# Designing a minibinder against a response regulatory domain

Our target is a response regulatory domain-containing protein from Acidobacteriota.

Target sequence: MPAEKRRILCAESNKDVGDLIALMLERKGYAVESVQTVADCLKLATTERFDLYILNDTYIDGDSLELCMQLRSIDPATPVLLFSLESSGPARQRPLQAGVQIYKSKTSDFVSLVQTIDQLLQS

Starting binder: NESKEKLKKALEKAIKLIEKKIEDKEDLKKLKKILIRAAQDSIEVNPEEMIKALEKLIDFLESDDVTVDDFFENPEIQSTLASIVLILEQAKKQ

The two are predicted to dock like this:
């Protein structure tokens, strides 16, 4: 059997930002599904399997912390990465309490995003 | 108006360089679309910051040391893409 690509579900409310993230990750050999809403993310998460969820801060139909708790309920084994515009240390506490495994700042951690995902998903 | 013209010139130059350096046609198509959208969005947000980002892309792509394989893994390109992401995000808030 040929090696299967690791699958990433990226729920990014800004489609152009989501497309850019997908472009970067696809160069590293990942299969990326991009959705823009909470509802679409949950639909795919309940019907398909993924190796990583990437979330952003807010969506037209909810926020990332609520989405994360729902994903943890549906699929507790798959890690959740929050890629957020907020960068301060206090801003990290609520995502971590909601079950986010990895917090990355769009303003300060963008350079390390792909490396972090590689380290997380390579076993 | 002056900023719009400078932005248009920077965008056109960046696109021409990307077309010369990036061989993967699907990557090229995606990146061009993103740059065009970011430039459009920047007009009402911060055209000077987008011009600055495009000039950094141009400087990188004009370097003789640039390889296509290293484009997306280069830290300065990743930093520039982060600036473009911020422009795209700020446009959504308006």
């Amino acid at each position: 059997m040929p090696a299967e690509k690791r699958r990433i579900l990226c729920a990014e409310s800004n489609k152009d930002v989501g497309d850019l993230i997908a472009l970067m990750l696809e160069r590293k050999g990942y299969a990326v599904e991009s959705v823009q809403t909470v509802a679409d993310c949950l639909k795919l998460a309940t019907t398909e399997r993924f190796d990583l969820y990437i979330l952003n801060d807010t969506y037209i139909d909810g926020d990332s912390l609520e989405l994360c708790m729902q994903l943890r309920s549906i699929d507790p084994a798959t890690p959740v990465l929050l890629f957020s515009l907020e960068s301060s240390g206090p801003a990290r506490q609520r995502p971590l309490q909601a079950g986010v495994q990895i917090y990355k700042s769009k303003t300060s951690d963008f350079v390390s995003l792909v490396q972090t995902i590689d380290q997380l998903l390579q076993s | 108006n002056e900023s719009k013209e400078k932005l248009k010139k920077a965008l056109e130059k960046a696109i021409k360089l990307i077309e010369k350096k990036i061989e993967d046609k699907e990557d090229l198509k995606k990146l061009k679309k993103i740059l065009i959208r970011a430039a459009q969005d920047s007009i009402e947000v911060n055209p000077e910051e987008m011009i600055k980002a495009l000039e950094k892309l141009i400087d990188f792509l004009e370097s003789d040391d640039v390889t296509v394989d290293d484009f997306f893994e280069n830290p300065e390109i990743q930093s520039t893409l982060a600036s473009i992401v911020l422009i795209l995000e700020q446009a959504k808030k308006q």

Every structure and binding effect here is computed rather than measured, so any of them could be mistaken.

## K30R + R37Q

We would expect the K30R + R37Q variant to bind about as tightly as the starting design, our first template. Both edits are in the binder's second helix. Arginine at 30 does what lysine did, lying against the target's L23 and pairing with its E26. Glutamine at 37 still touches the target's D16 but gives up the salt bridge, which suggests that this charge pair is dispensable here. We keep the template.

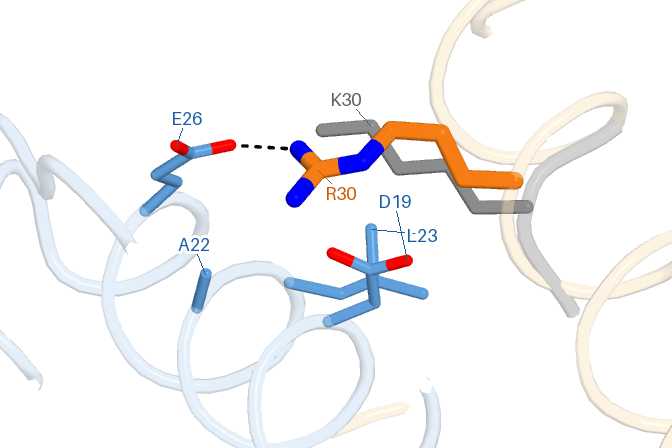
K30R near the target's D19, A22, L23 and E26, with the old side chain in gray, the new one in orange and target residues in blue. Dashes in these pictures mark polar contacts in a single prediction; the text follows the consensus of the predictions, so the two can differ.

## R37A + F72D + A82M

With R37A + F72D + A82M, predicted binding suffers badly, and no reliable bound arrangement emerges. In the template, R37 pairs with the target's D16, F72 in the fourth helix covers the target's L23 and R27, and A82 in the fifth meets its F110. Putting a carboxylate against leucine could well be costly, but we can't separate that from the other edits. None is kept.

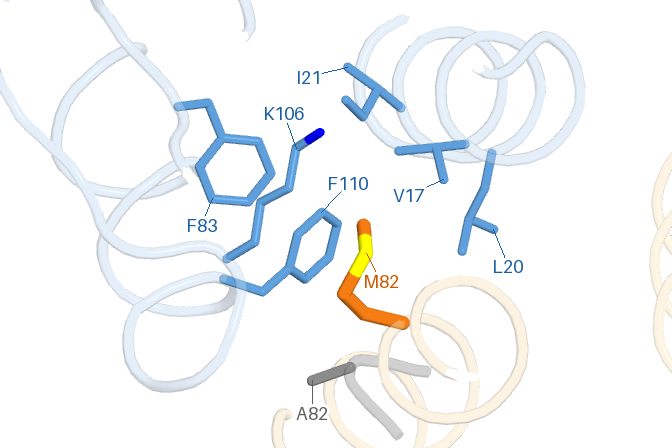
A82M among the target's V17, L20, I21, F83, K106 and F110.

## R37Y + K92P

The predicted effect of R37Y + K92P is weaker engagement than the template's. Tyrosine stays against the target's D16 without a salt bridge, while proline loses the contact K92 made with the target's N14. Since glutamine at 37 was tolerated, I suspect the proline, which can disrupt the fifth helix, although tyrosine's bulk may also matter. The template stands.

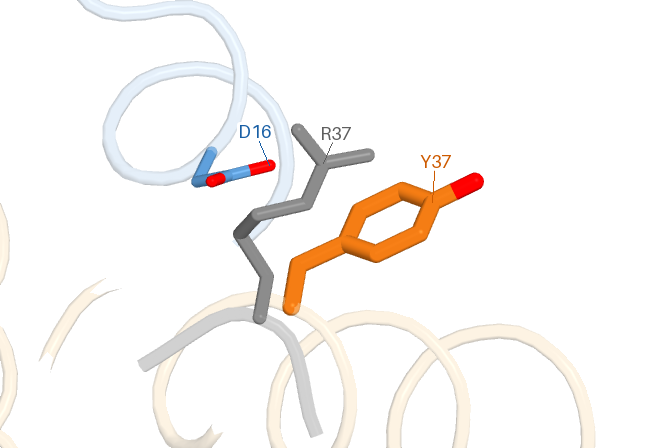
R37Y beside the target's D16.

## D24G + L31R

In the D24G + L31R variant, modelled recognition of the target is far poorer than in the template, with no dependable placement of the binder. The binder's D24, in a loop, only grazed the target's R27, and L31, in the second helix, only grazed its L23. Such light contacts don't explain the loss. Perhaps arginine disturbs the binder's own packing, or glycine loosens the loop. We drop both.

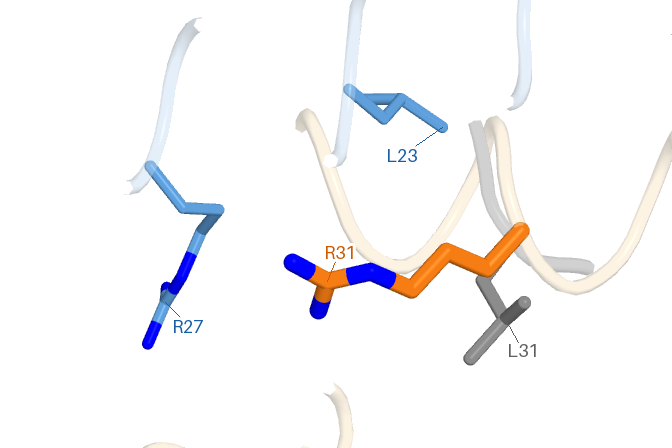
L31R near the target's L23 and R27.

## K33W + E89Q

We would expect K33W + E89Q to bind about as well as the template. Tryptophan removes a positive charge near the target's K15 but finds no lasting contact. In the fifth helix, glutamine at 89 keeps touching the target's V17 and L85. It sheds both a salt bridge to the target's K106 and a likely repulsion from its E12, and those changes may cancel. Neither edit goes forward.

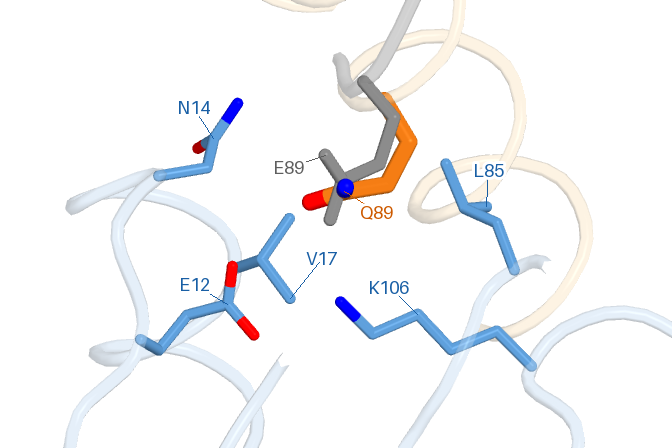
E89Q with the target's E12, N14, V17, L85 and K106.

## F72I + E89K + K92N

With F72I + E89K + K92N, predicted binding suffers. Yet look at the new contacts. Lysine at 89 trades the target's K106 for a salt bridge to E12 and a hydrogen bond to N56, and asparagine at 92 hydrogen-bonds to the target's S13. Isoleucine at 72 still meets the target's L23 and R27, though the binder's E73 loses its pairing with K28. New polar contacts evidently don't guarantee a better design, and we stay with the template.

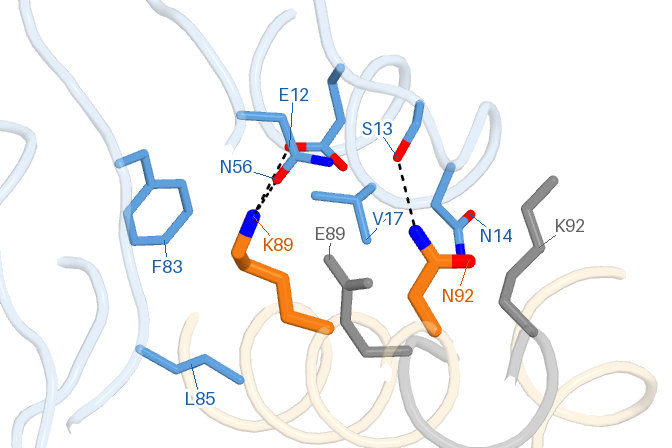
E89K and K92N with the target's E12, S13, N14, V17, N56, F83 and L85.

## L81I + Q90I

The computed effect of L81I + Q90I is stronger engagement than the template's. Both sit in the fifth helix. Isoleucine at 81 rests on the target's L20, as leucine did, and isoleucine at 90 brushes the target's L85 and T107, where glutamine had no stable partner.

Elsewhere, the binder's L31, R37 and V85 gain contacts with the target's L23, K15 and D16, respectively, while some contacts with T107, F110 and V111 fall away. The nonpolar side chains may seat the helix a little differently, but we can't credit either alone. This design becomes the template.

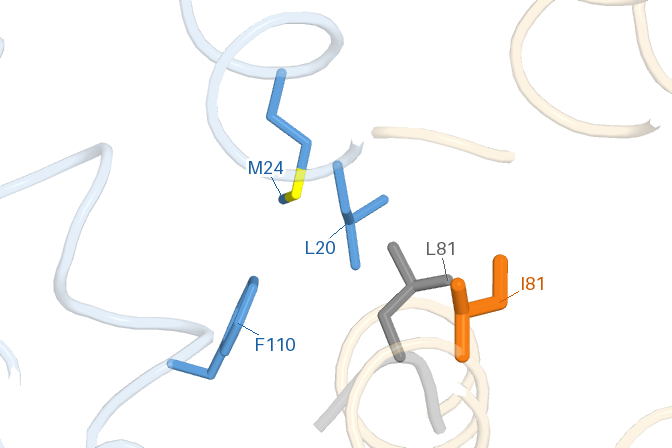
L81I near the target's L20, M24 and F110.

## K30V + A38H

In the K30V + A38H variant, predicted recognition is far poorer than in the new template. Valine at 30 loses the salt bridge to the target's E26 and hardly reaches L23. Histidine at 38, also in the second helix, hydrogen-bonds to the target's D16, which alanine only skimmed. Meanwhile the binder's L31 comes away from L23. Position 30 may need length and charge, or histidine may crowd the interface. We keep neither.

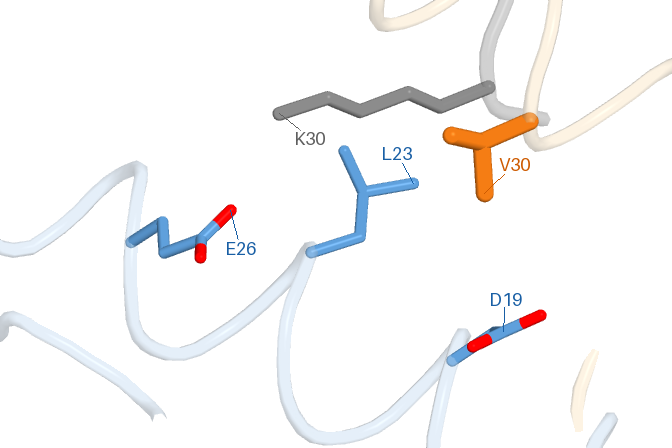
K30V near the target's D19, L23 and E26.

## D27Y + R37W + E89W

We would expect D27Y + R37W + E89W to bind far more weakly than the template, and no convincing complex forms. In the template, the binder's D27, in the second helix, pairs with the target's R27, its R37 with D16 and D19, and its E89 with K106. Replacing them all with large aromatics removes those salt bridges and adds bulk at charged sites, and either could explain the result. The template stays.

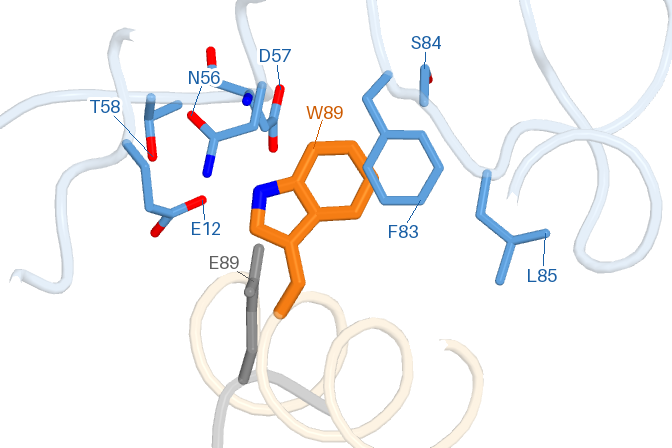
E89W with the target's E12, N56, D57, T58, F83, S84 and L85.

## R37K + D41N + P75W

With R37K + D41N + P75W, modelled binding suffers. Lysine at 37 keeps the salt bridge to the target's D16 but loses the one to D19. A turn along the helix, asparagine at 41 replaces a like-charge encounter with D16 by a hydrogen bond. In the fifth helix, tryptophan leans on the target's V111, which P75 scarcely touched. These apparent gains may not repay the loss of arginine's reach or proline's rigidity. We set the edits aside.

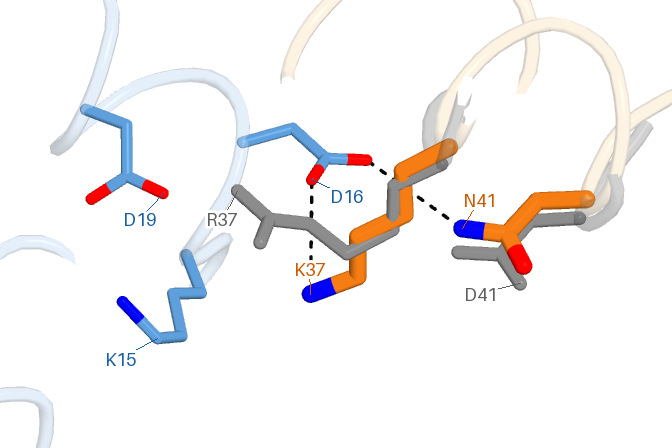
R37K and D41N near the target's K15, D16 and D19.

## F72A + E89K

The predicted effect of F72A + E89K is reduced engagement relative to the template. The binder shifts on the target, and alanine at 72 meets the target's M24 and K28 instead of L23 and R27. Lysine at 89 again pairs with the target's E12 at the expense of K106, and the binder's K30 loses E26. Both designs with E89K also shrink residue 72, so we can't tell which change hurts. The template is unchanged.

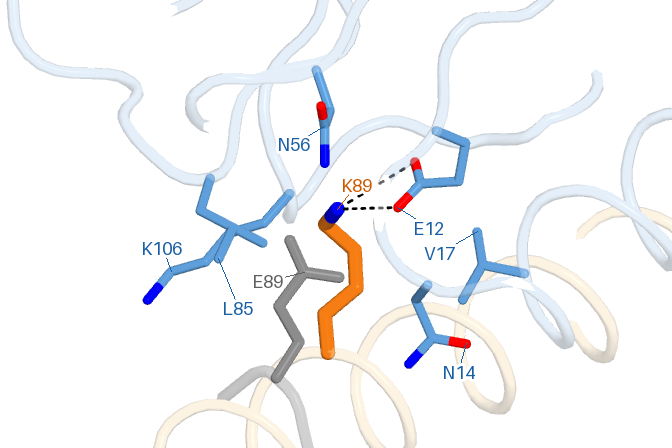
E89K with the target's E12, N14, V17, N56, L85 and K106.

## K30F + E73L

In the K30F + E73L variant, computed recognition is poorer than in the template. Phenylalanine spreads over the target's D19, L20 and L23, and leucine, in the fourth helix, lies against its K28. The salt bridges to the target's E26 and K28 are gone, the binder shifts, and its D27 and L31 leave L23. I infer that the extra nonpolar contact doesn't replace the positioning those charges provide. We discard both edits.

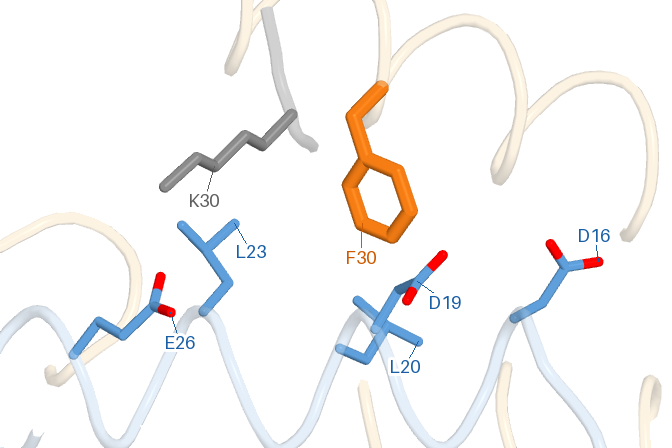
K30F with the target's D16, D19, L20, L23 and E26.

## E73R + A82Y

We would expect E73R + A82Y to bind about as tightly as the template. Arginine at 73 loses the salt bridge to the target's K28 and finds no other partner. Where alanine met only the target's F110, tyrosine also reaches V17, L20, F83 and K106, hydrogen-bonding to the K106 backbone. So there appears to be room at 82, and the gain there may offset the loss at 73. We retain the template.

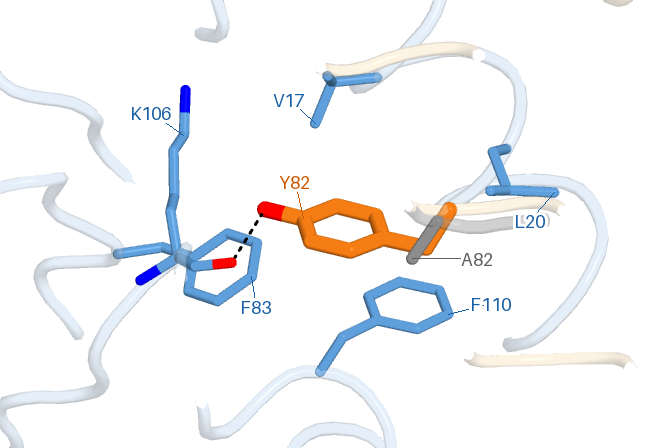
A82Y among the target's V17, L20, F83, K106 and F110.

## P75K + I81P

With P75K + I81P, predicted binding suffers severely, leaving no trustworthy bound structure. The binder's P75 had only a glancing contact with the target's V111, but I81 sat against its L20. Proline lacks the backbone hydrogen that a helix needs, so distortion at 81 is my leading suspect, though lysine may contribute. Neither edit is kept.

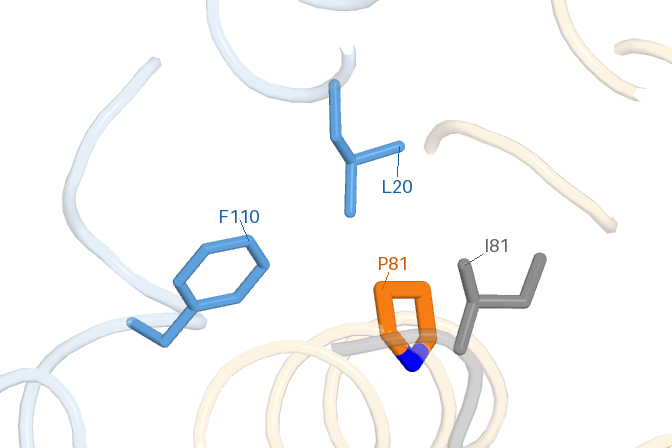
I81P near the target's L20 and F110.

## K30R + F72W + L86I

The predicted effect of K30R + F72W + L86I is improved engagement relative to the template. Arginine at 30 preserves the contacts with the target's L23 and E26, and tryptophan offers a broader ring to its L23 and R27. In the fifth helix, residue 86 goes from touching the target's V17 and K106 to touching K106 and T107, and the binder's V85 gains a backbone hydrogen bond to N14. These conservative edits plausibly refine the fit, though their separate shares are unknown. All go into the new template.

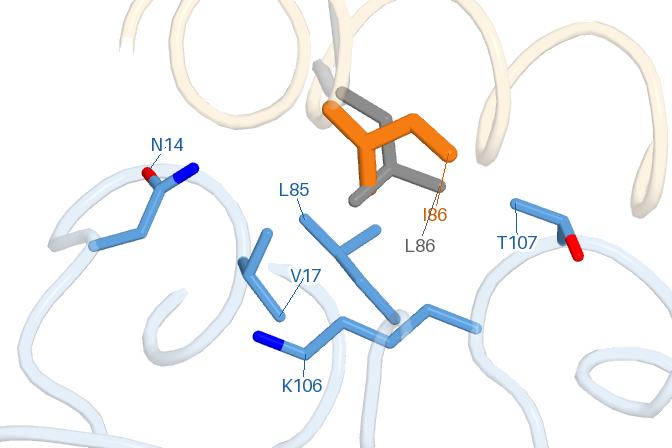
L86I with the target's N14, V17, L85, K106 and T107.

## P75M + V85R

In the P75M + V85R variant, modelled recognition is far poorer than in the template, and the binder finds no credible position. The template's P75 rests on the target's V111, while its V85 nestles against D16, V17 and L20. A long, charged arginine probably fits badly in that largely nonpolar spot, although losing the proline may matter too. We keep the template.

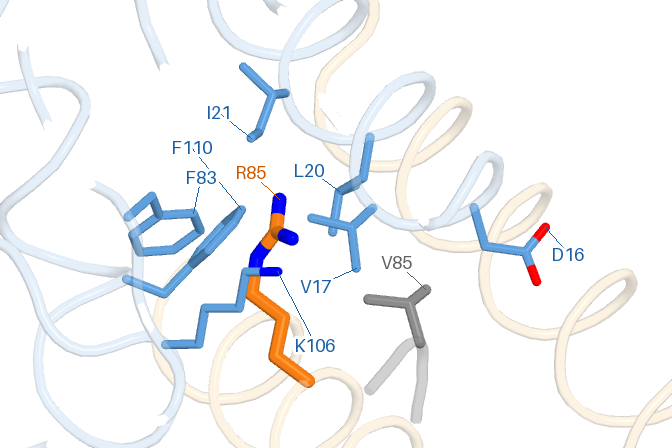
V85R, laid onto the earlier design's bound position, among the target's D16, V17, L20, I21, F83, K106 and F110.

## The design carrying K30R + F72W + L81I + L86I + Q90I

This is our best design overall. It is predicted to bind far better than the starting binder, and its interface is modelled with confidence.

Final binder: NESKEKLKKALEKAIKLIEKKIEDKEDLKRLKKILIRAAQDSIEVNPEEMIKALEKLIDFLESDDVTVDDFWENPEIQSTIASIVIILEIAKKQ

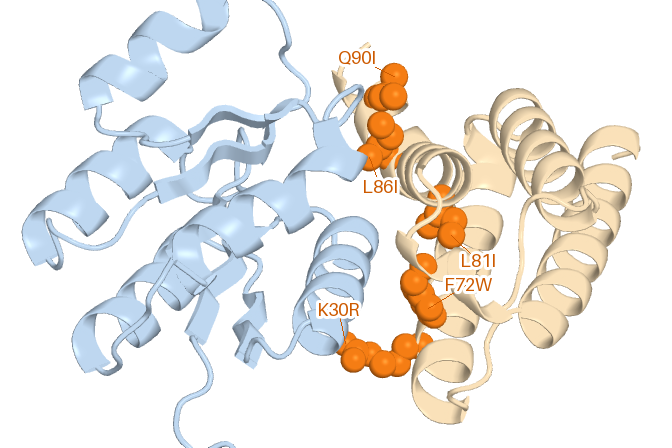
The whole final complex, with the target in pale blue, the binder in pale orange and side chains that differ from the start as orange spheres.

So what does this target want? Bearing in mind that the edits always came in groups, the predictions favor a nonpolar center. The binder's I34, I81 and V85 cover the target's L20 and its neighbors, A82 meets F110, and a large aromatic at 72 covers L23 and R27. Isoleucines at 86 and 90 extend the contact toward the target's K106, T107 and L85. Position 82 also seems to accommodate tyrosine.

Around that center, the predictions favor long, positive side chains at binder position 30, facing the target's E26, and at 37, facing D16 and D19. Acidic residues at 27, 73 and 89 complement the target's R27, K28 and K106. Some of these charges look negotiable, since designs with glutamine at 37 or 89, or arginine at 73, hold their ground.

The predictions argue against new prolines within the fifth helix, charges at nonpolar positions 31, 72 and 85, a smaller residue at 72, and wholesale replacement of salt bridges with hydrophobic groups. Above all, they favor modest changes that preserve how the binder sits on the target.